Student: The target is a YtkA-like domain-containing protein from unclassified Gammaproteobacteria, possibly just one domain of it.

Target sequence: MLKKFVVLFFISSTCASAQSIAPNLETISQHGYIIKIFSELSPITINNIHNWIINIEDSNYNPISDLTINVYGGMPVHSHGLPTNPKVTSQILPGVYKLEGIKFHMAGEWEIVMEIKKDNSTDIAKIIFDIK

Starting nanobody, numbered sequentially along its chain: EVQLVESGGGVVQPGGSLRLSCVASRISFSLDDMAWYRQTPGNQRDWLATIDDNGDTFYADSVKGRFTVSRDNAKNTVYLQMNSLRPEDTALYYCRDNSRAYWGQGTLVTVSS

This is the structural model for those sequences.
């Protein structure tokens, strides 16, 4: 009797348990949407073009898909906007959007304004933070 | 350290009214979106209302028509006028600076006969 030894490859598929990763920035929209920003550049430094991941959930923590998101920025103390024109280029997952091409050219206090559109509705979110 | 301090909570009968205040220190919030939340034990904080820097207001369906948010930038203060209160409005009420992600400490509102 030949006993065949079956070598089982143990593929350790660790389902990544959802670990809470702290966002670089966060805000709440005027209609109560929860907005978390994960920056490719951490910390965010001046004169470096980079990308953001924007996570948007409703007030019940359900992801919000199929949004049109326009991003503007400026320094409240200065008459300057962003030195680039960042764009949301894709929705990677439900409620997860990629913003490409953001850059901050001055240290100081910045304001980012997000215009969030779905159907005939427009929502606004603001983030106020310092760049060192 | 930036602080948001809520006040004006208390015990009120159903159908009654309360006015909450939230005073900010060590920052001006005149450019900021300010909001009110409430929380019951064992639950997440519920968004109630937002007021923007221009004074435009936004409400959750559960409080629309009964609650009014307002601001006085000269006093660095945000208000929540609560009318026609119900037992289900019993909660810890929080002020938040949504633009800067600062929370207040909360003020308790109890609606009971």
């Amino acid at each position: 009797m030949l006993k065949k030894f079956v070598v089982l490859f143990f593929i350790s598929s660790t389902c990544a348990s959802a670990q809470s990763i702290a966002p670089n920035l966060e805000t709440i929209s005027q209609h109560g949407y929860i907005i978390k920003i994960f920056s490719e550049l951490s910390p965010i430094t001046i004169n470096n073009i980079h990308n953001w991941i924007i996570n948007i959930e409703d007030s019940n923590y359900n992801p919000i898909s199929d949004l049109t998101i326009n991003v503007y920025g400026g320094m409240p103390v200065h008459s300057h906007g962003l030195p680039t024109n960042p764009k949301v280029t894709s929705q990677i997952l439900p409620g997860v959007y990629k913003l490409e091409g953001i850059k901050f050219h001055m240290a100081g206090e910045w304001e980012i304004v997000m215009e969030i559109k779905k159907d005939n509705s427009t929502d606004i979110a603001k983030i106020i933070f310092d760049i060192k | 350290e930036v602080q948001l301090v809520e006040s004006g909570g208390g015990v009120v009968q159903p159908g009654g009214s309360l006015r909450l205040s939230c005073v900010a220190s060590r920052i001006s919030f005149s450019l900021d979106d300010m909001a009110w939340y409430r929380q019951t034990p064992g639950n997440q904080r519920d968004w109630l209302a937002t007021i923007d820097d221009n004074g435009d207001t936004f409400y959750a369906d559960s409080v629309k028509g009964r609650f009014t948010v307002s601001r006085d930038n000269a006093k660095n203060t945000v208000y929540l006028q609560m009318n026609s209160l119900r037992p289900e409005d019993t909660a810890l009420y929080y002020c938040r600076d949504n633009s800067r992600a600062y929370w207040g400490q909360g003020t308790l509102v109890t609606v009971s006969s």

Tutor: All the structures and outcomes here are computed predictions, untested in the laboratory.

Student: Is a design combining Ser99 to Gly, Arg100 to Ser and Ala101 to Ile, all in the binder's CDR3, worth pursuing?

Tutor: No, it is predicted to bind worse. Ser99 lies against target Lys126 and Ile128, with a backbone hydrogen bond to the latter, while Arg100 forms a salt bridge with target Glu109. These contacts vanish and the pose shifts. Ile101 meets target Glu26 as alanine does. No single substitution can be blamed.

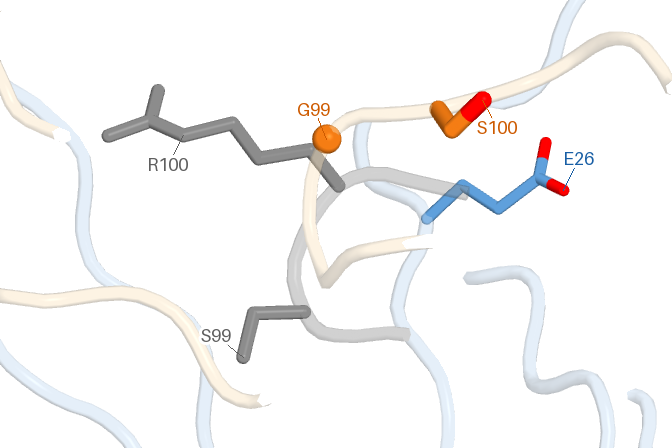
Ser99 to Gly and Arg100 to Ser near target Glu26, with the old binder overlaid on the new pose, old side chains in gray, new ones in orange and target residues in blue. Each close-up shows one of several predicted models, with close polar atoms joined by dashes; the text follows the consensus of the predictions, so the two can differ.

Student: With Asp32 to Asn in CDR1, does the binder bind more tightly than the running best?

Tutor: No, predicted binding is far weaker, and no reliable pose emerges. Asp32 only grazes target Ile128, so its contacts don't explain this.

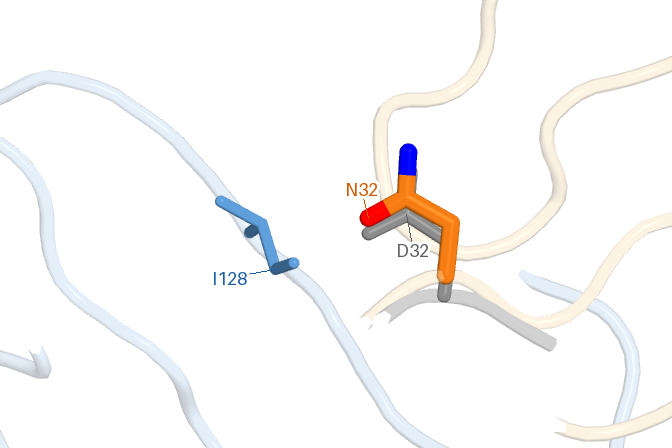
Asp32 to Asn beside target Ile128.

Student: Would Ser99 to Gln hurt the binder's grip?

Tutor: Yes, it is expected to weaken binding greatly, leaving no dependable pose. Serine sits close enough to target Ile128 for their backbones to hydrogen-bond, and the longer glutamine may not fit there.

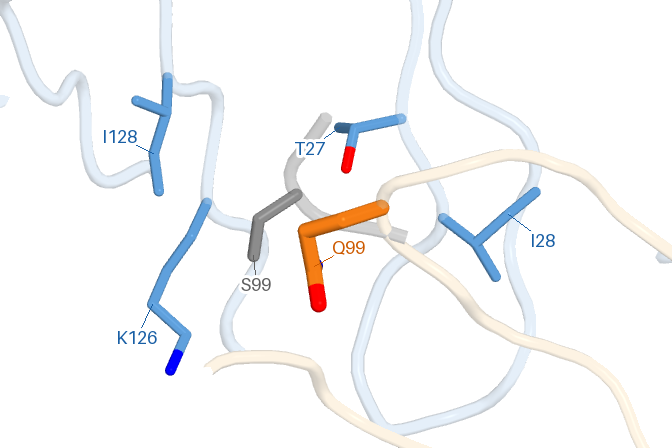
Ser99 to Gln with target Thr27, Ile28, Lys126 and Ile128.

Student: If Asp52 to Asn is made in CDR2, does the binder hold on more firmly?

Tutor: Yes, far more firmly in the prediction, and this becomes the running best. Asp52 hydrogen-bonds to target Gln30, whereas Asn52 rests against it and binder Asp33 supplies a hydrogen bond instead. Binder Tyr37 also meets target Ile28. Asparagine keeps the shape without the charge, which may suit a spot where two binder aspartates would otherwise flank a neutral glutamine.

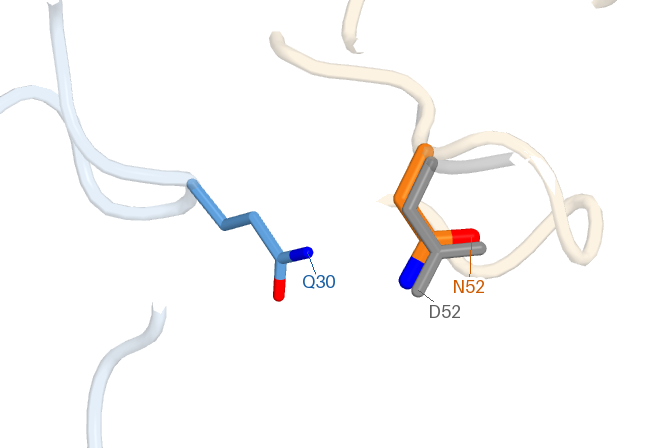
Asp52 to Asn beside target Gln30.

Student: With Asn52 carried forward, how do you rate Ser99 to His?

Tutor: Very harmful to predicted binding. Histidine contacts target Lys126 and Ile128, but the backbone bond to Ile128 is lost, as is the one from binder Leu31's backbone to Lys126. The ring probably holds the loop off the target strand.

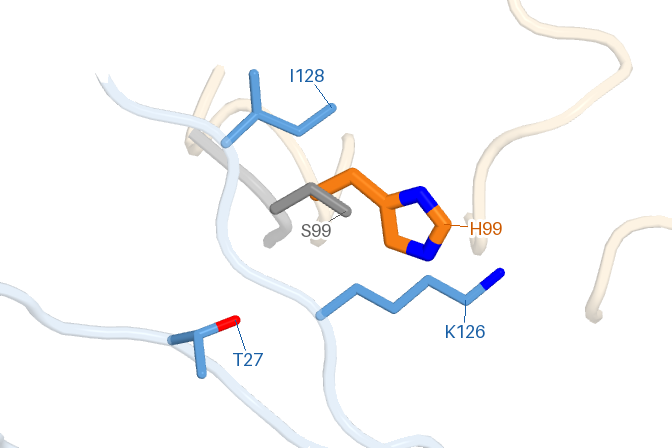
Ser99 to His with target Thr27, Lys126 and Ile128.

Student: Is Arg96 to Gln, in CDR3, worth pursuing?

Tutor: No, it is predicted to bind worse. In the running best, Arg96 forms a salt bridge with target Glu26. The shorter, neutral glutamine merely brushes target Ile28, and a new hydrogen bond from binder Asn98 to Ile28's backbone apparently cannot replace the charge pair.

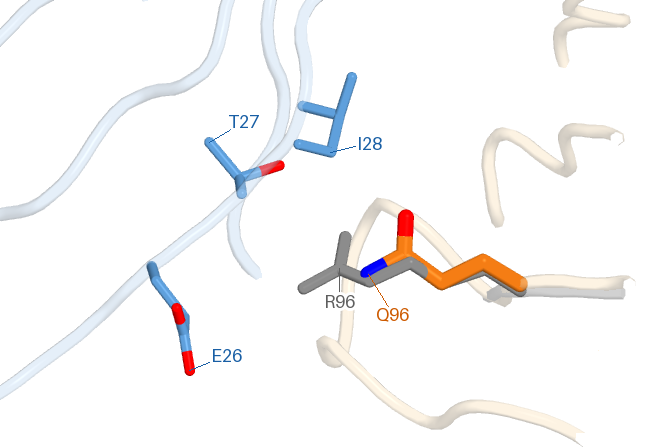
Arg96 to Gln with target Glu26, Thr27 and Ile28.

Student: Does the Asp32 to Glu design bind more tightly than the running best?

Tutor: No, computed binding is weaker. Both acids make only glancing contact with target Ile128, and binder Gln44 even gains a hydrogen bond to target Tyr61. The contacts leave the decline unexplained.

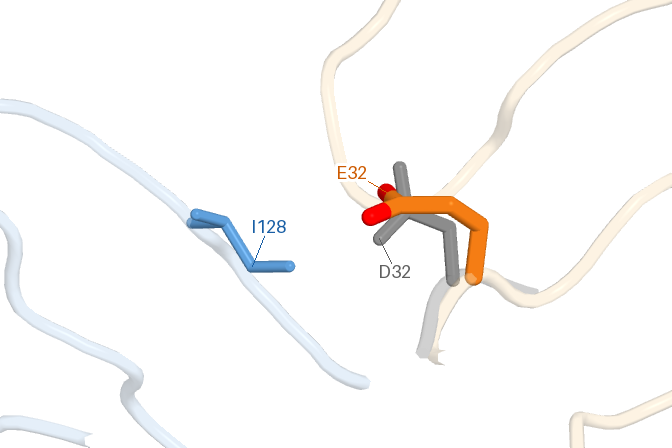
Asp32 to Glu beside target Ile128.

Student: Would Arg100 to Leu hurt the grip?

Tutor: Yes, the predicted weakening is large, with no trustworthy pose. Arginine both lies against target Ile128 and pairs its charged tip with target Glu109. Leucine could offer the nonpolar surface but not the charge, which is the likely problem.

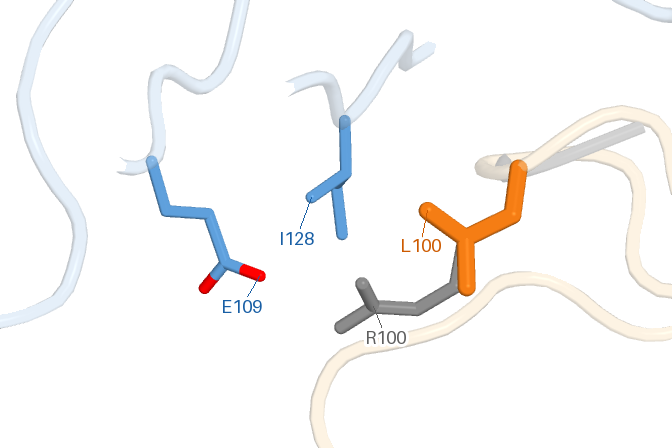
Arg100 to Leu with target Glu109 and Ile128.

Student: If Ser30 to Arg and Asp32 to Ser in CDR1 join Asp56 to Lys in CDR2, is the hold firmer?

Tutor: Yes, the modelled hold is firmer, and all three enter the running best. Binder positions 30 and 56 have no lasting target contact before or after, Ser32 still just skims target Ile128, and binder Tyr37 leaves target Ile28. The added positive charge might suit the target's nearby glutamates, but the contacts don't show that, and no one substitution can take the credit.

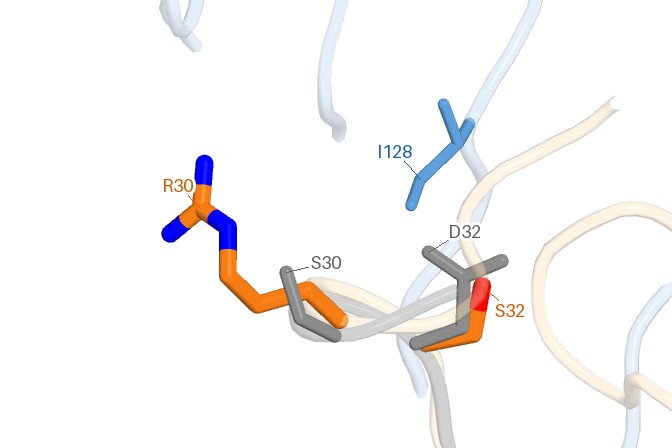
Asp32 to Ser and Ser30 to Arg, with target Ile128 and the old binder overlaid on the new pose.

Student: How do you rate Asp33 to Asn, Asn52 to Gln and Ala101 to Arg together, one in each CDR?

Tutor: Very harmful, according to the prediction, which finds no convincing pose. In the running best, Asp33 and Asn52 both engage target Gln30, and Ala101 lightly touches target Glu26. The design may disturb the fit around Gln30 or crowd Glu26, but these effects can't be separated.

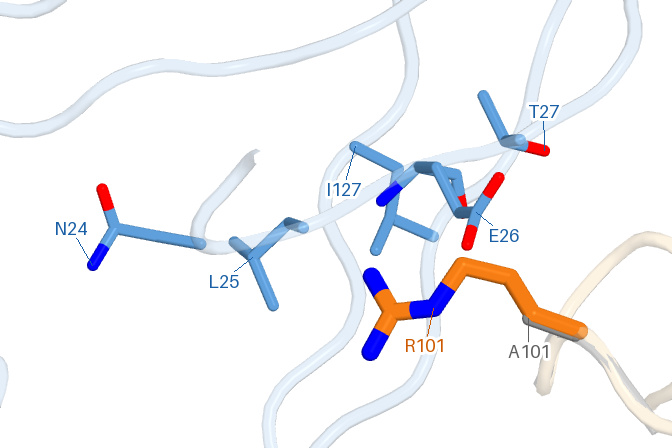
Ala101 to Arg, with the variant overlaid on the earlier pose, beside target Asn24, Leu25, Glu26, Thr27 and Ile127.

Student: Is Arg100 to Leu worth pursuing now that the binder carries Arg30, Ser32 and Lys56?

Tutor: No, it is again predicted to bind far worse. This time there is a pose, in which leucine keeps the contact with target Ile128 but loses the salt bridge to target Glu109. Binder Arg26 pairs with that glutamate instead, without rescuing the design. This suggests the charge needs to come from position 100.

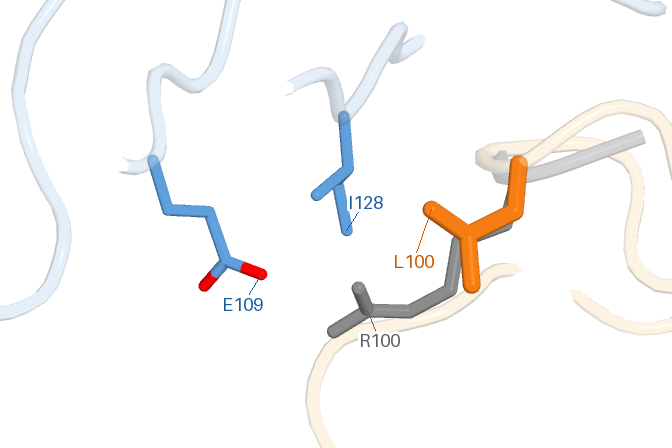
Arg100 to Leu in the updated binder, with target Glu109 and Ile128.

Student: Does the Ser99 to Trp design bind more tightly than the running best?

Tutor: No, binding is expected to be much weaker. Tryptophan keeps serine's contacts with target Lys126 and Ile128, backbone bond included. But binder Leu31 loses target Pro76 and Lys126, and binder Asp53 loses its salt bridge to Lys126. The large ring seems to fit only at the other loops' expense.

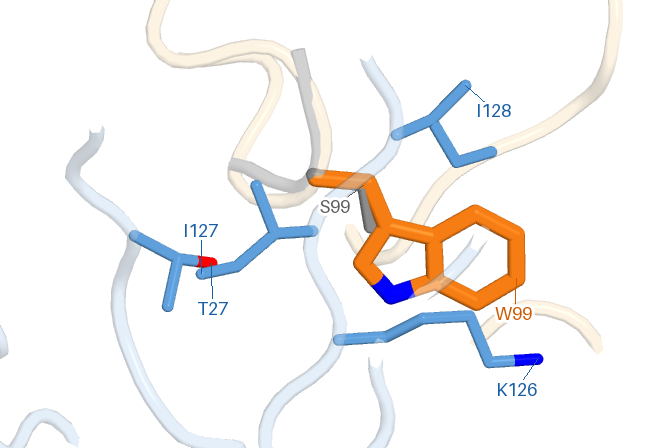
Ser99 to Trp with target Thr27, Lys126, Ile127 and Ile128.

Student: Would Asn98 to Gly, in CDR3, hurt the grip?

Tutor: No, it is predicted to improve it, and Gly98 joins the running best. The backbone hydrogen bond to target Thr27 survives, while asparagine's contact with target Ile28 goes. Binder Asp33's hydrogen bond to target Gln30 and Ser99's packing against target Lys126 go too, so neither seems essential. Those losses don't explain a gain, but glycine's flexibility may let the loop settle more comfortably.

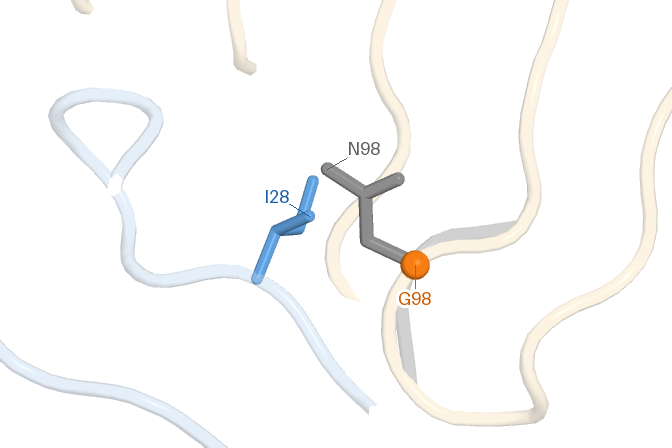
Asn98 to Gly beside target Ile28.

Student: If Ser32 to Gly is made, does the binder hold on more firmly?

Tutor: No, far less firmly in the prediction. Either residue scarcely reaches target Ile128, but neighbouring binder Leu31 loses target Pro76 and Lys126, and binder Ser99 loses a hydrogen bond to Lys126's backbone. Position 32 may help shape CDR1, which glycine could loosen.

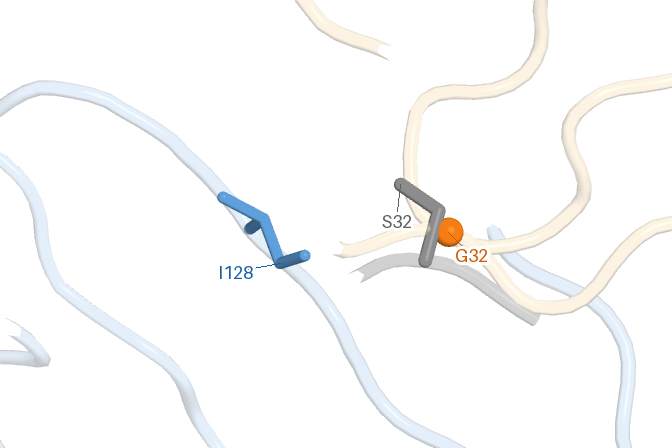
Ser32 to Gly beside target Ile128.

Student: How do you rate Ser99 to Tyr?

Tutor: Very harmful to modelled binding. Tyrosine still leans on target Ile128, but serine's hydrogen bonds to the backbones of target Lys126 and Ile128 disappear. The pose shifts, and binder Leu31 again loses its contacts. New framework contacts with target Gly32 and Ser59 don't compensate. As with glutamine, histidine and tryptophan, bulk is the likely trouble.

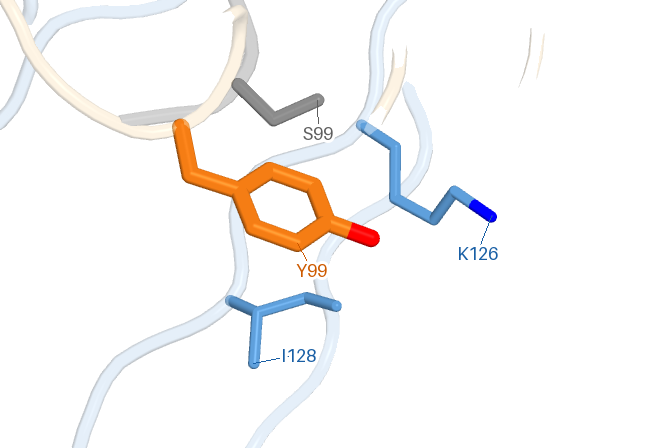
Ser99 to Tyr with target Lys126 and Ile128, the old binder overlaid on the new pose.

Student: Which design is best overall?

Tutor: The one carrying Ser30 to Arg, Asp32 to Ser, Asp52 to Asn, Asp56 to Lys and Asn98 to Gly. It is predicted to bind far better than the starting nanobody, with a confidently modelled interface.

Its sequence is: EVQLVESGGGVVQPGGSLRLSCVASRISFRLSDMAWYRQTPGNQRDWLATINDNGKTFYADSVKGRFTVSRDNAKNTVYLQMNSLRPEDTALYYCRDGSRAYWGQGTLVTVSS

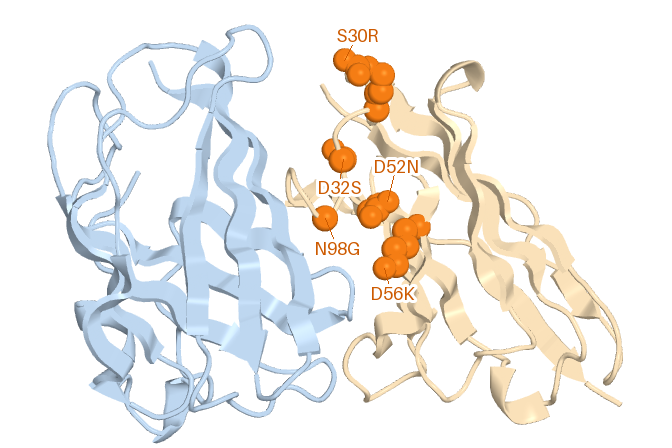
The final complex, with the target in pale blue, the binder in pale orange and side chains that differ from the start as orange spheres.

Student: What does this target want from a binder?

Tutor: The predictions favor a CDR3 lying close against the target's strands. Gly98 bonds through its backbone to target Thr27, and the small, polar Ser99 bonds to the backbones of target Lys126 and Ile128. On either side, Arg96 and Arg100 pair with target Glu26 and Glu109.

Around target Gln30, they favor neutral Asn52 over aspartate, alongside binder Thr50 and Phe58. Binder Leu31 and Asp53 hold target Lys126, while framework Gln44, Arg45 and Trp47 cover target His31, Gly32, Ser59 and Tyr61, though none of these supporting residues is varied here. Binder Arg30, Ser32 and Lys56 are favored only as a set.

The predictions argue against bulk at binder position 99, neutral replacements for Arg96 or Arg100, and changes that pull Leu31 away from target Lys126. They also disfavor asparagine, glutamate and glycine at binder position 32, which matters despite hardly touching the target.